# Nanobody mutations against a non-specific lipid-transfer protein

Target, a non-specific lipid-transfer protein: MKTVAASLMLLLLLVSSSDYEAMLDCKAVTAYLTPCLTYLTGMVETPRAFCCKGARNIVFDASKSMENKKMACNCIKTLAYIVKPRPENAIDLSNKCRIHFPFKISPNIDCSR

Starting nanobody, numbered sequentially: DVQLQASGGGSVQAGGSLRLSCVASQNINSFLQIGWYRQVPGSQRERVALILKGLNLYAGSVEGRFTISRDNAKNSIYLQMNNLKPEDSAVYYCRADLSGEYWGQGTQVTVSS

Predicted structure:
């Protein structure tokens, strides 16, 4: 998986199987957080409404199982590496969207438990 | 080693337009992100416009007035700046992310009232 983290590029999903179904979850996580990019990068001071809706969807999906929670965490970690979010905005997303978002949107989060 | 060369700065009256150019030494599709930052003396550089995962993102203060674009054949990005305001006066930098952060030389934009 060492090169896969850089691979939001996805060497191409040509290959088959469950790895891509797990990466499809990252496609969903990325799609949910795409409206947040202007806020996370600090380009706007408040998240857009679709950002907060996407964050709620991630919380909902993550609550379904520990596997989903761990998957969402790893997807967010990879996305944060690419986006390089402003730390204060990443931390304050929960407050701005009035949700309990359980993931620190950071390339350094620990997803092991 | 990525080289970036920015140009197109100058002086205009408020309401005027300028177009910035940045030429990269390699294919711009290879970057994780690429875009424009600006800095006024005494402040940190701020993100102005960004191409990230195929999306064009803008700071709220410039949305609707500035347009980022790319020309892959020329390894170039552009920033079309319309309806310029005195607060848009800054040194503008182009920046690309790959394995590291790469900055172009600054180009001065001065908007007089």
């Amino acid at each position: 998986m060492k090169t896969v983290a850089a691979s939001l590029m996805l060497l191409l999903l040509l290959v088959s199987s469950s790895d891509y179904e797990a990466m499809l979850d990252c496609k969903a996580v990325t799609a949910y957080l795409t409206p947040c990019l202007t806020y996370l990068t600090g380009m706007v001071e408040t998240p857009r409404a679709f950002c907060c809706k996407g964050a709620r969807n991630i919380v909902f999906d993550a609550s379904k199982s520990m596997e989903n929670k761990k998957m969402a965490c790893n997807c967010i970690k990879t996305l944060a590496y690419i986006v390089k979010p402003r730390p204060e905005n990443a931390i304050d997303l929960s407050n701005k969207c009035r949700i309990h978002f359980p993931f620190k949107i950071s390339p350094n989060i620990d997803c092991s438990r | 080693d990525v080289q970036l060369q920015a140009s197109g700065g100058g002086s205009v009256q408020a309401g005027g337009s300028l177009r910035l150019s940045c030429v990269a030494s390699q294919n711009i599709n290879s970057f994780l992100q690429i875009g424009w930052y600006r800095q006024v003396p005494g402040s940190q550089r701020e993100r102005v416009a960004l191409i990230l995962k195929g999306l064009n993102l803008y700071a709220g203060s410039v949305e609707g007035r500035f347009t980022i674009s790319r020309d892959n054949a020329k390894n170039s990005i552009y920033l079309q700046m319309n309806n310029l305001k005195p607060e848009d006066s800054a040194v503008y930098y182009c920046r690309a992310d790959l394995s590291g952060e790469y900055w172009g030389q600054g180009t001065q934009v001065t908007v007089s009232s």

All structures and binding outcomes here are computational predictions, and none has been measured.

## Trial 1: L52W and Y58N

The L52W and Y58N changes hurt predicted binding severely. In the starting design, the initial reference, binder Leu52 in CDR2 rests against target Val83, while binder Tyr58 grazes target Thr38 and Met43. The variant has no reliable pose. Tryptophan may crowd Val83, but its effect cannot be separated from the loss of the tyrosine.

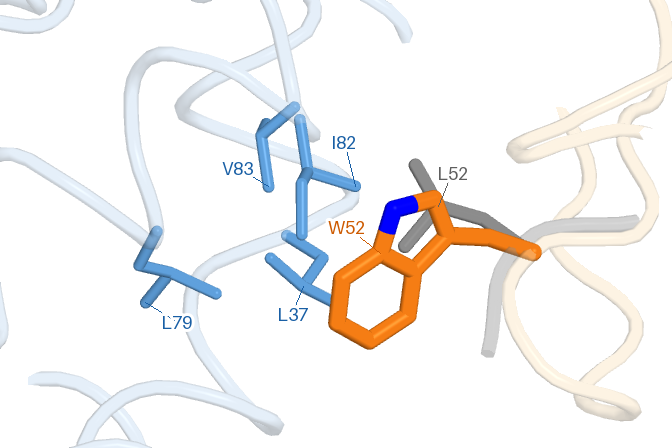
L52W is overlaid on the reference pose near target Ile82 and Val83, with the old side chain gray, the new orange and target residues blue. In every panel, a dashed line is a polar contact in that particular model; the description keeps to bonds found in a majority of the models.

## Trial 2: A59M, R95W and D97L

Provided A59M, R95W and D97L are present, the binder's hold is predicted to tighten. In CDR3, replacing Arg95 removes a positive charge beside target Lys84, although the tryptophan makes no steady contact. Binder Leu97 gives up the aspartate's salt bridge but still lies against Lys84, and binder residue 59 continues to skim target Met43. Relief of repulsion may outweigh the lost bridge. All three mutations enter the new reference.

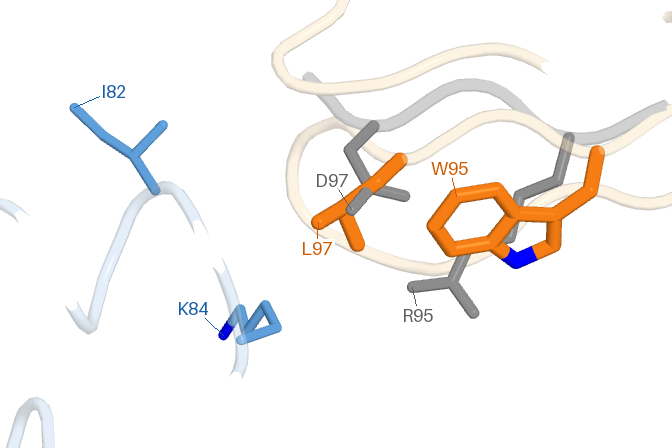
D97L and R95W are shown with target Ile82 and Lys84.

## Trial 3: L32Q, L52V and Y58H

Together, L32Q, L52V and Y58H push modelled binding sharply downward. Binder Leu32 in CDR1 normally meets target Tyr81, and binder Leu52 meets target Val83. Polar glutamine and shorter valine could weaken both hydrophobic contacts, while histidine alters a light touch on target Thr38 and Met43. No dependable pose emerges to distinguish these effects.

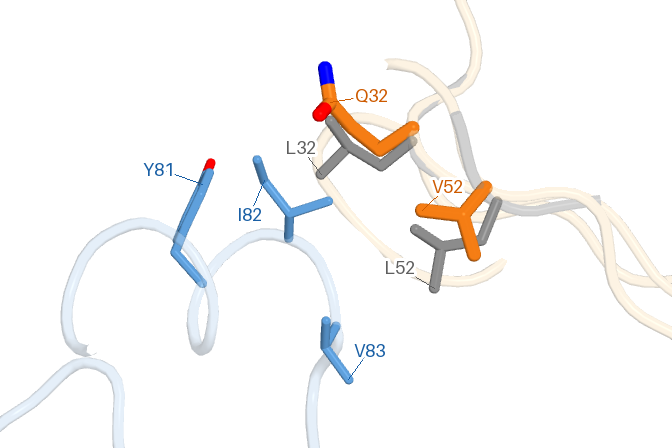
L52V and L32Q are overlaid on the reference pose near target Tyr81, Ile82 and Val83.

## Trial 4: L32V and L50Q

For the binder carrying L32V and L50Q, predicted association is strongly disfavored relative to the reference. Its original leucines contact target Tyr81 and Met43, respectively. Valine may fall short of the aromatic ring, and glutamine's amide may sit poorly against methionine, although the variant's placement is uncertain.

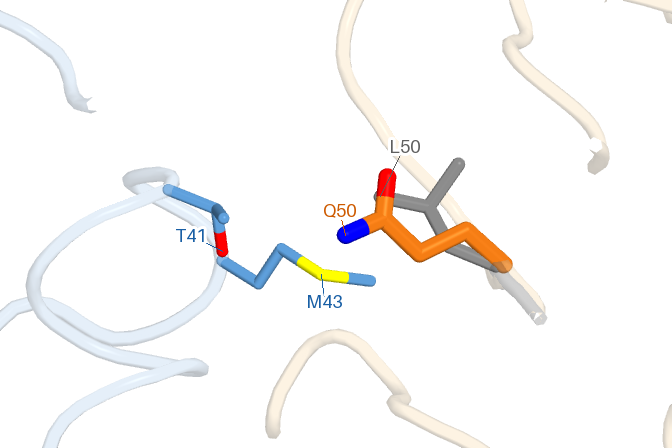
L50Q is overlaid on the reference pose near target Thr41 and Met43.

## Trial 5: L50R, L55W and L57F

The L50R, L55W and L57F changes greatly impair computed binding. These CDR2 leucines face adjoining parts of the target: Leu50 meets Met43, Leu55 brushes Thr34 and Leu37, and Leu57 nestles against Leu37, Thr38 and Met43. Three larger side chains, one charged, may overfill this surface, and no convincing complex results.

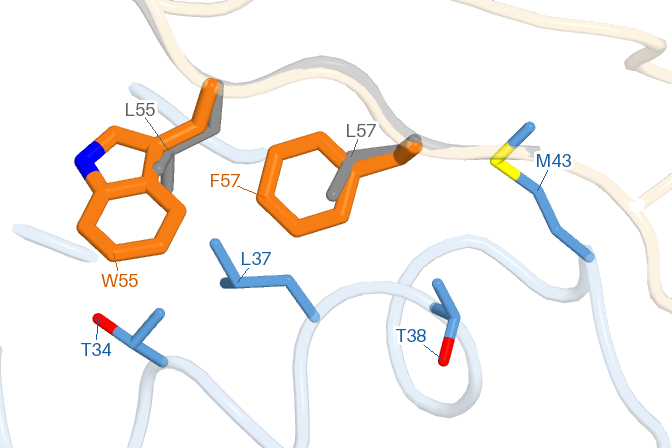
L57F and L55W are overlaid on the reference pose near target Thr34, Leu37, Thr38 and Met43.

## Trial 6: Q33V and M59K

With Q33V and M59K present, the binder's grip is expected to hold about steady. Binder Gln33 hydrogen-bonds to the backbone of target Ile82 and Val83, whereas valine simply rests on Ile82. Binder Lys59, like methionine, only grazes target Met43.

Elsewhere, binder Arg47 and Leu97 gain packing against target Lys84 and Ile82, respectively, and binder Leu98 gains a backbone hydrogen bond to target Tyr81. Binder Lys53 loses its contact with Ile82. Gains and losses appear to cancel, and neither mutation is kept.

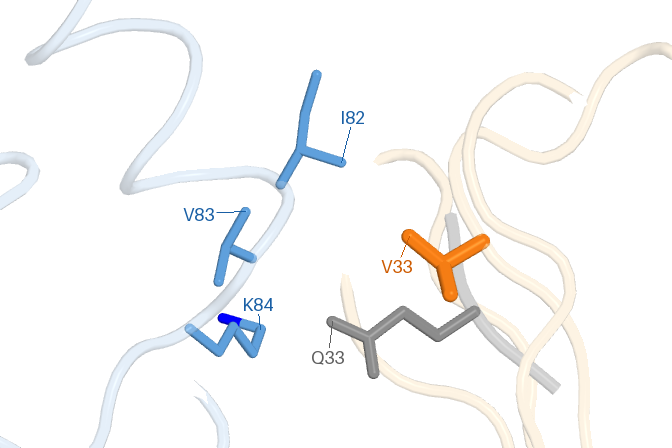
Q33V is shown with target Ile82, Val83 and Lys84.

## Trial 7: K53E and L55P

In combination, K53E and L55P drive predicted binding far downward. In the reference, binder Lys53 lies against target Ile82, and binder Leu55 skims target Thr34 and Leu37. Glutamate offers less hydrocarbon than lysine, and proline may distort CDR2. Either could explain why no reliable pose is found.

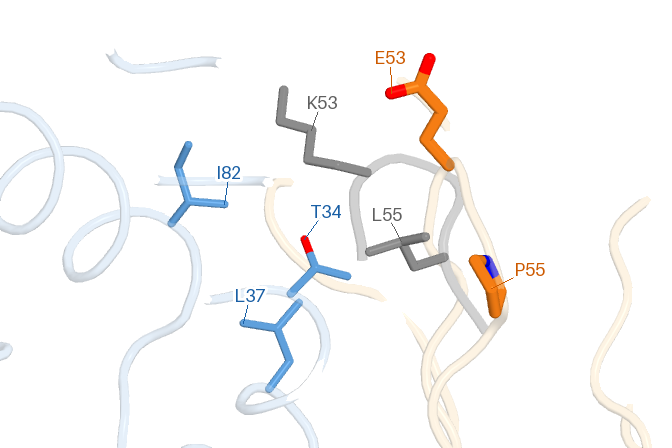
K53E and L55P are overlaid on the reference pose near target Thr34, Leu37 and Ile82.

## Trial 8: L52M and L55I

For the binder carrying L52M and L55I, modelled association is on par with the reference. Binder Met52 reaches target Ile82 as well as Val83, while binder Ile55 preserves the faint contact with target Thr34 and Leu37. Both sites seem to tolerate similarly sized hydrophobic residues. The reference is unchanged.

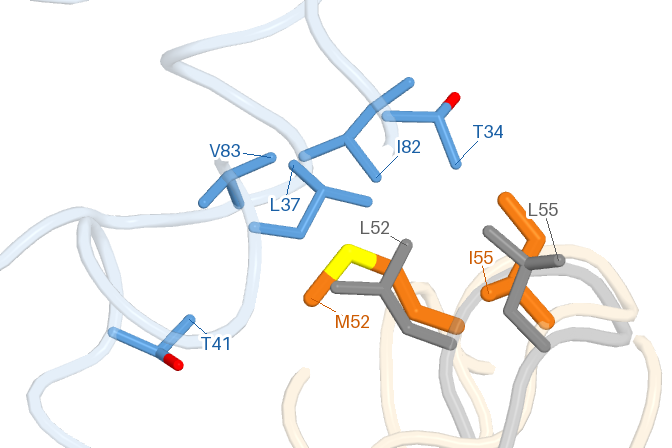
L52M and L55I are shown with target Thr34, Leu37, Ile82 and Val83.

## Trial 9: L55G and Y58F

The L55G and Y58F changes hurt predicted binding badly, leaving no trustworthy pose. Binder Leu55 only brushes target Thr34 and Leu37, as binder Tyr58 does target Thr38 and Met43, so these contacts do not explain the loss. Glycine's flexibility or the missing hydroxyl might unsettle CDR2.

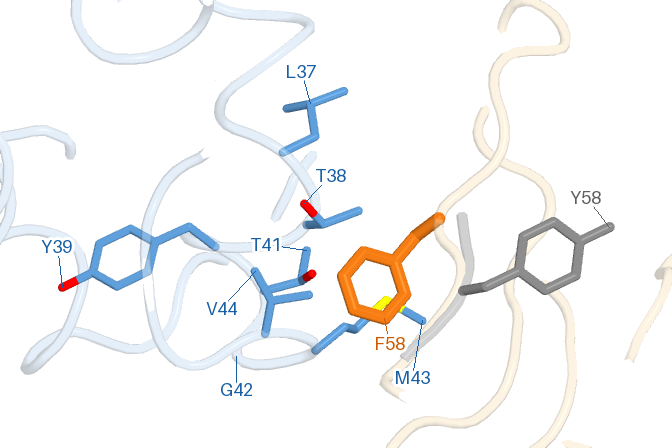
Y58F is overlaid on the reference pose near target Thr38, Thr41 and Met43.

## Trial 10: L50D and L55D

Provided L50D and L55D are present, the binder's hold is predicted to loosen greatly. Carboxylates replace one leucine against target Met43 and another near target Thr34 and Leu37. The variant cannot be placed confidently, plausibly because burying charge against these uncharged residues is costly.

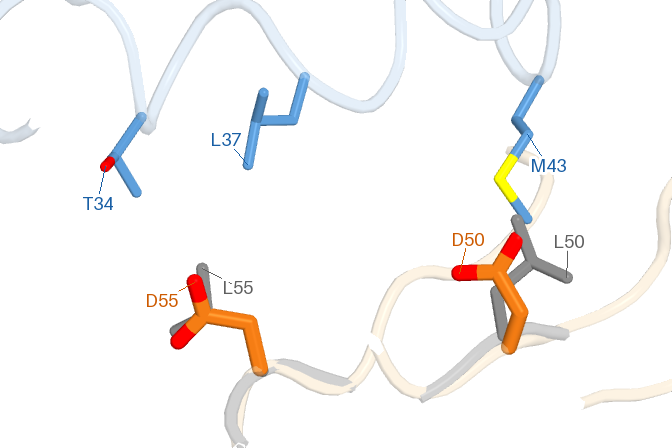
L55D and L50D are overlaid on the reference pose near target Thr34, Leu37 and Met43.

## Trial 11: L50M and Y58R

Together, L50M and Y58R push computed binding steeply downward. Both original residues adjoin target Met43, the leucine closely and the tyrosine lightly. Since methionine preserves hydrophobic character, arginine's charge is the more obvious suspect, but this paired trial yields no reliable pose and cannot assign the cause.

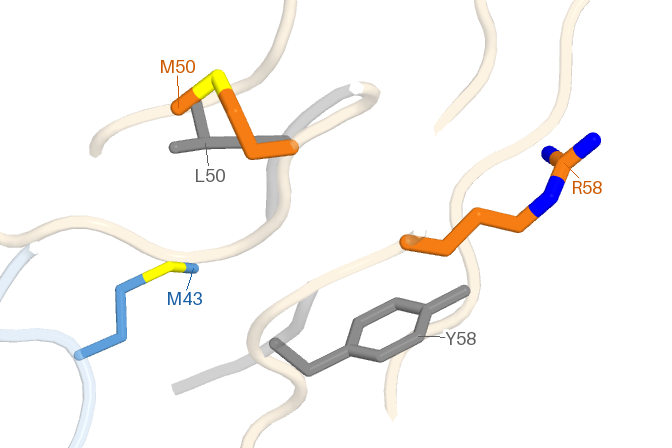
L50M and Y58R are overlaid on the reference pose near target Met43.

## Trial 12: L52W and L57G

For the binder carrying L52W and L57G, predicted association is heavily disfavored relative to the reference. Tryptophan adds bulk where leucine meets target Val83, while glycine removes the side chain covering target Leu37, Thr38 and Met43. Crowding at one site and a gap at the other may explain the uncertain pose.

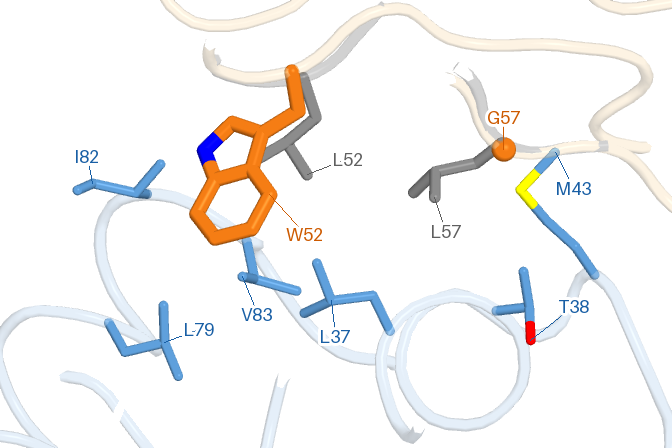
L52W and L57G are overlaid on the reference pose near target Leu37, Thr38, Met43 and Val83.

## Trial 13: L50S and L52I

The L50S and L52I changes help predicted binding. Both direct contacts become lighter: binder Ser50 only grazes target Met43, and binder Ile52 skims target Ile82 and Val83. Binder Arg47 exchanges a hydrogen bond to the backbone of target Thr41 for one to that of Val83, while binder Leu97 and Glu101 gain packing against target Ile82 and Lys84, respectively.

Binder Lys53 loses its contact with Ile82, and binder Glu63 its salt bridge with target Arg48. The pair may let the interface settle more favorably around target residues 82–84. Both mutations join the reference.

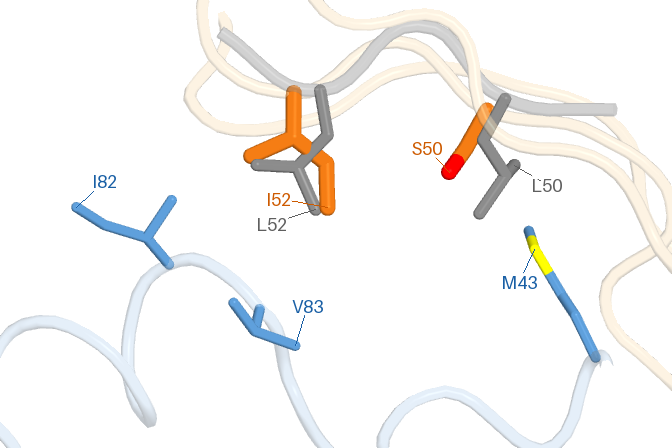
L52I and L50S are shown with target Met43, Ile82 and Val83.

## Trial 14: Q33R, S99E and E101G

With Q33R, S99E and E101G present, the binder's grip is expected to loosen drastically. Glycine removes binder Glu101's salt bridge to target Lys84, and arginine may not reproduce binder Gln33's hydrogen bonds to the target backbone. Binder Ser99, only just reaching target Tyr81, gives way to a charge. No credible pose remains.

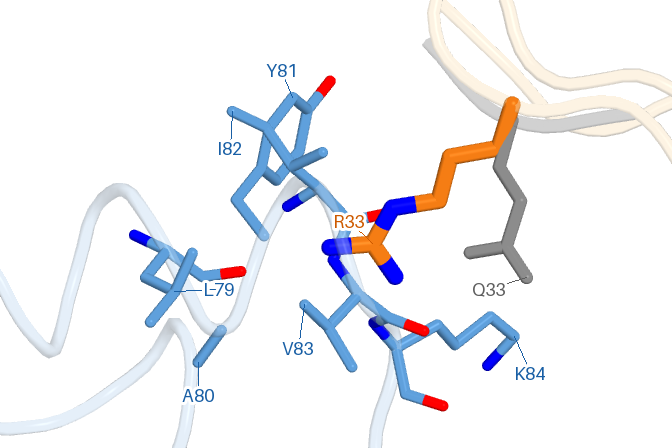
Q33R is overlaid on the reference pose near target Tyr81, Ile82, Val83 and Lys84.

## Trial 15: L97D and E101S

Jointly, L97D and E101S send modelled binding far downward. The binder loses the leucine lying against target Ile82 and Lys84, along with the glutamate paired with that lysine. Aspartate at 97 bridges to Lys84 in the starting design, yet apparently cannot compensate here, and the pose is unreliable.

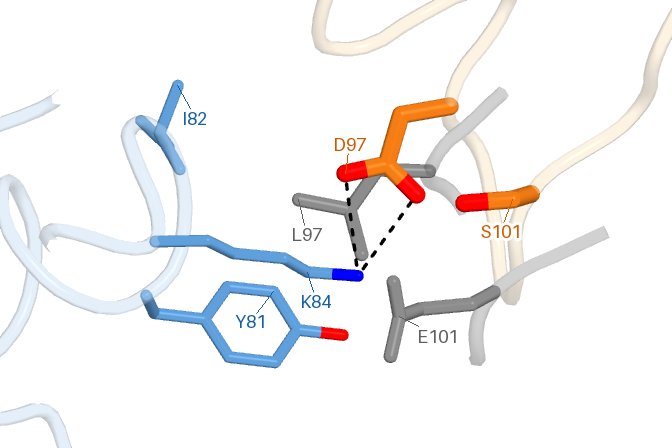
L97D and E101S are shown with target Tyr81, Ile82 and Lys84.

## Trial 16: M59F, S99Y and E101D

For the binder carrying M59F, S99Y and E101D, predicted association falls far below the reference, with no secure pose. Aspartate keeps the negative charge but may be too short to reach target Lys84. Alternatively, the new aromatic rings may crowd what were glancing contacts with target Met43 and Tyr81.

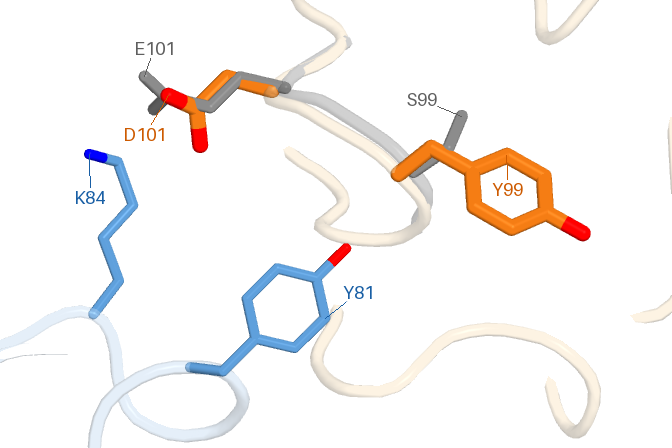
E101D and S99Y are overlaid on the reference pose near target Tyr81 and Lys84.

## Trial 17: Y58W, L98K and E101N

The Y58W, L98K and E101N changes severely hurt computed binding. Neutral asparagine cannot sustain the salt bridge to target Lys84, lysine adds charge where leucine brushes target Tyr81, and tryptophan adds bulk near target Met43. Any of these could contribute, and no reliable complex is obtained.

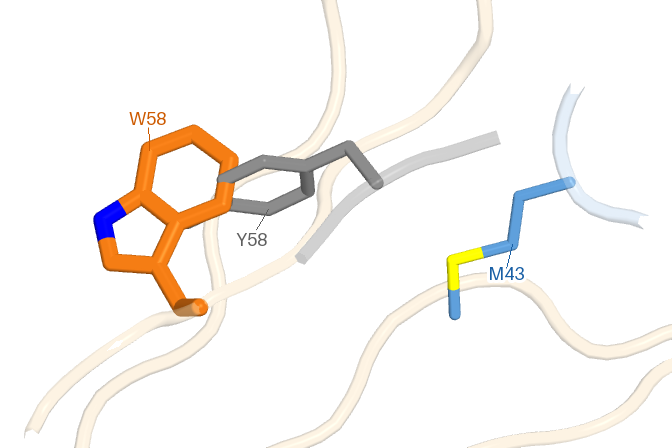
Y58W is overlaid on the reference pose near target Met43.

## A59M, R95W, D97L, L50S and L52I together

The best design carries the mutations of trials 2 and 13. Its predicted binding is far better than the starting nanobody's, and its interface is modelled with moderate confidence.

Final sequence: DVQLQASGGGSVQAGGSLRLSCVASQNINSFLQIGWYRQVPGSQRERVASIIKGLNLYMGSVEGRFTISRDNAKNSIYLQMNNLKPEDSAVYYCWALLSGEYWGQGTQVTVSS

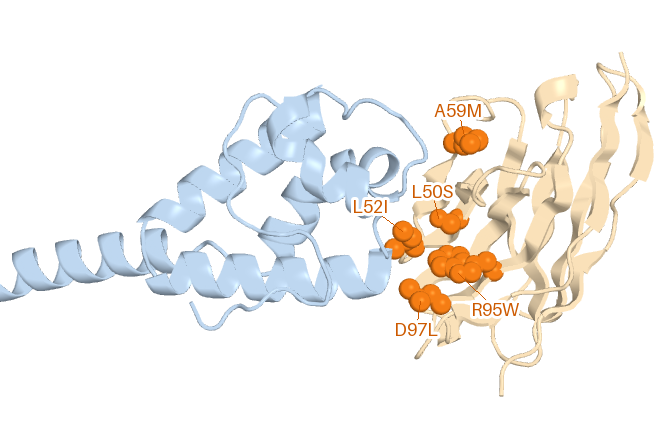
The final complex shows the target in pale blue, the binder in pale orange and side chains changed from the start as orange spheres.

The predictions favor leucines at binder position 32 against target Tyr81, at 57 against target Leu37, Thr38 and Met43, and at 97 against target Ile82 and Lys84. Polar contacts complete the interface. Binder Gln33 and framework Arg47 hydrogen-bond to the backbone of target residues 82–84, binder Gly60 pairs backbone to backbone with target Met43, and binder Glu101 forms a salt bridge with target Lys84, preferably without binder Arg95 nearby.

In CDR2, they favor a small serine at 50 paired with isoleucine at 52, and a medium aliphatic residue at 55. They disfavor variants with long or charged replacements at 50, tryptophan at 52, or any tested replacement of binder Leu32, Leu57, Tyr58 or Glu101. Because every trial combines mutations, these preferences for individual positions remain inferences.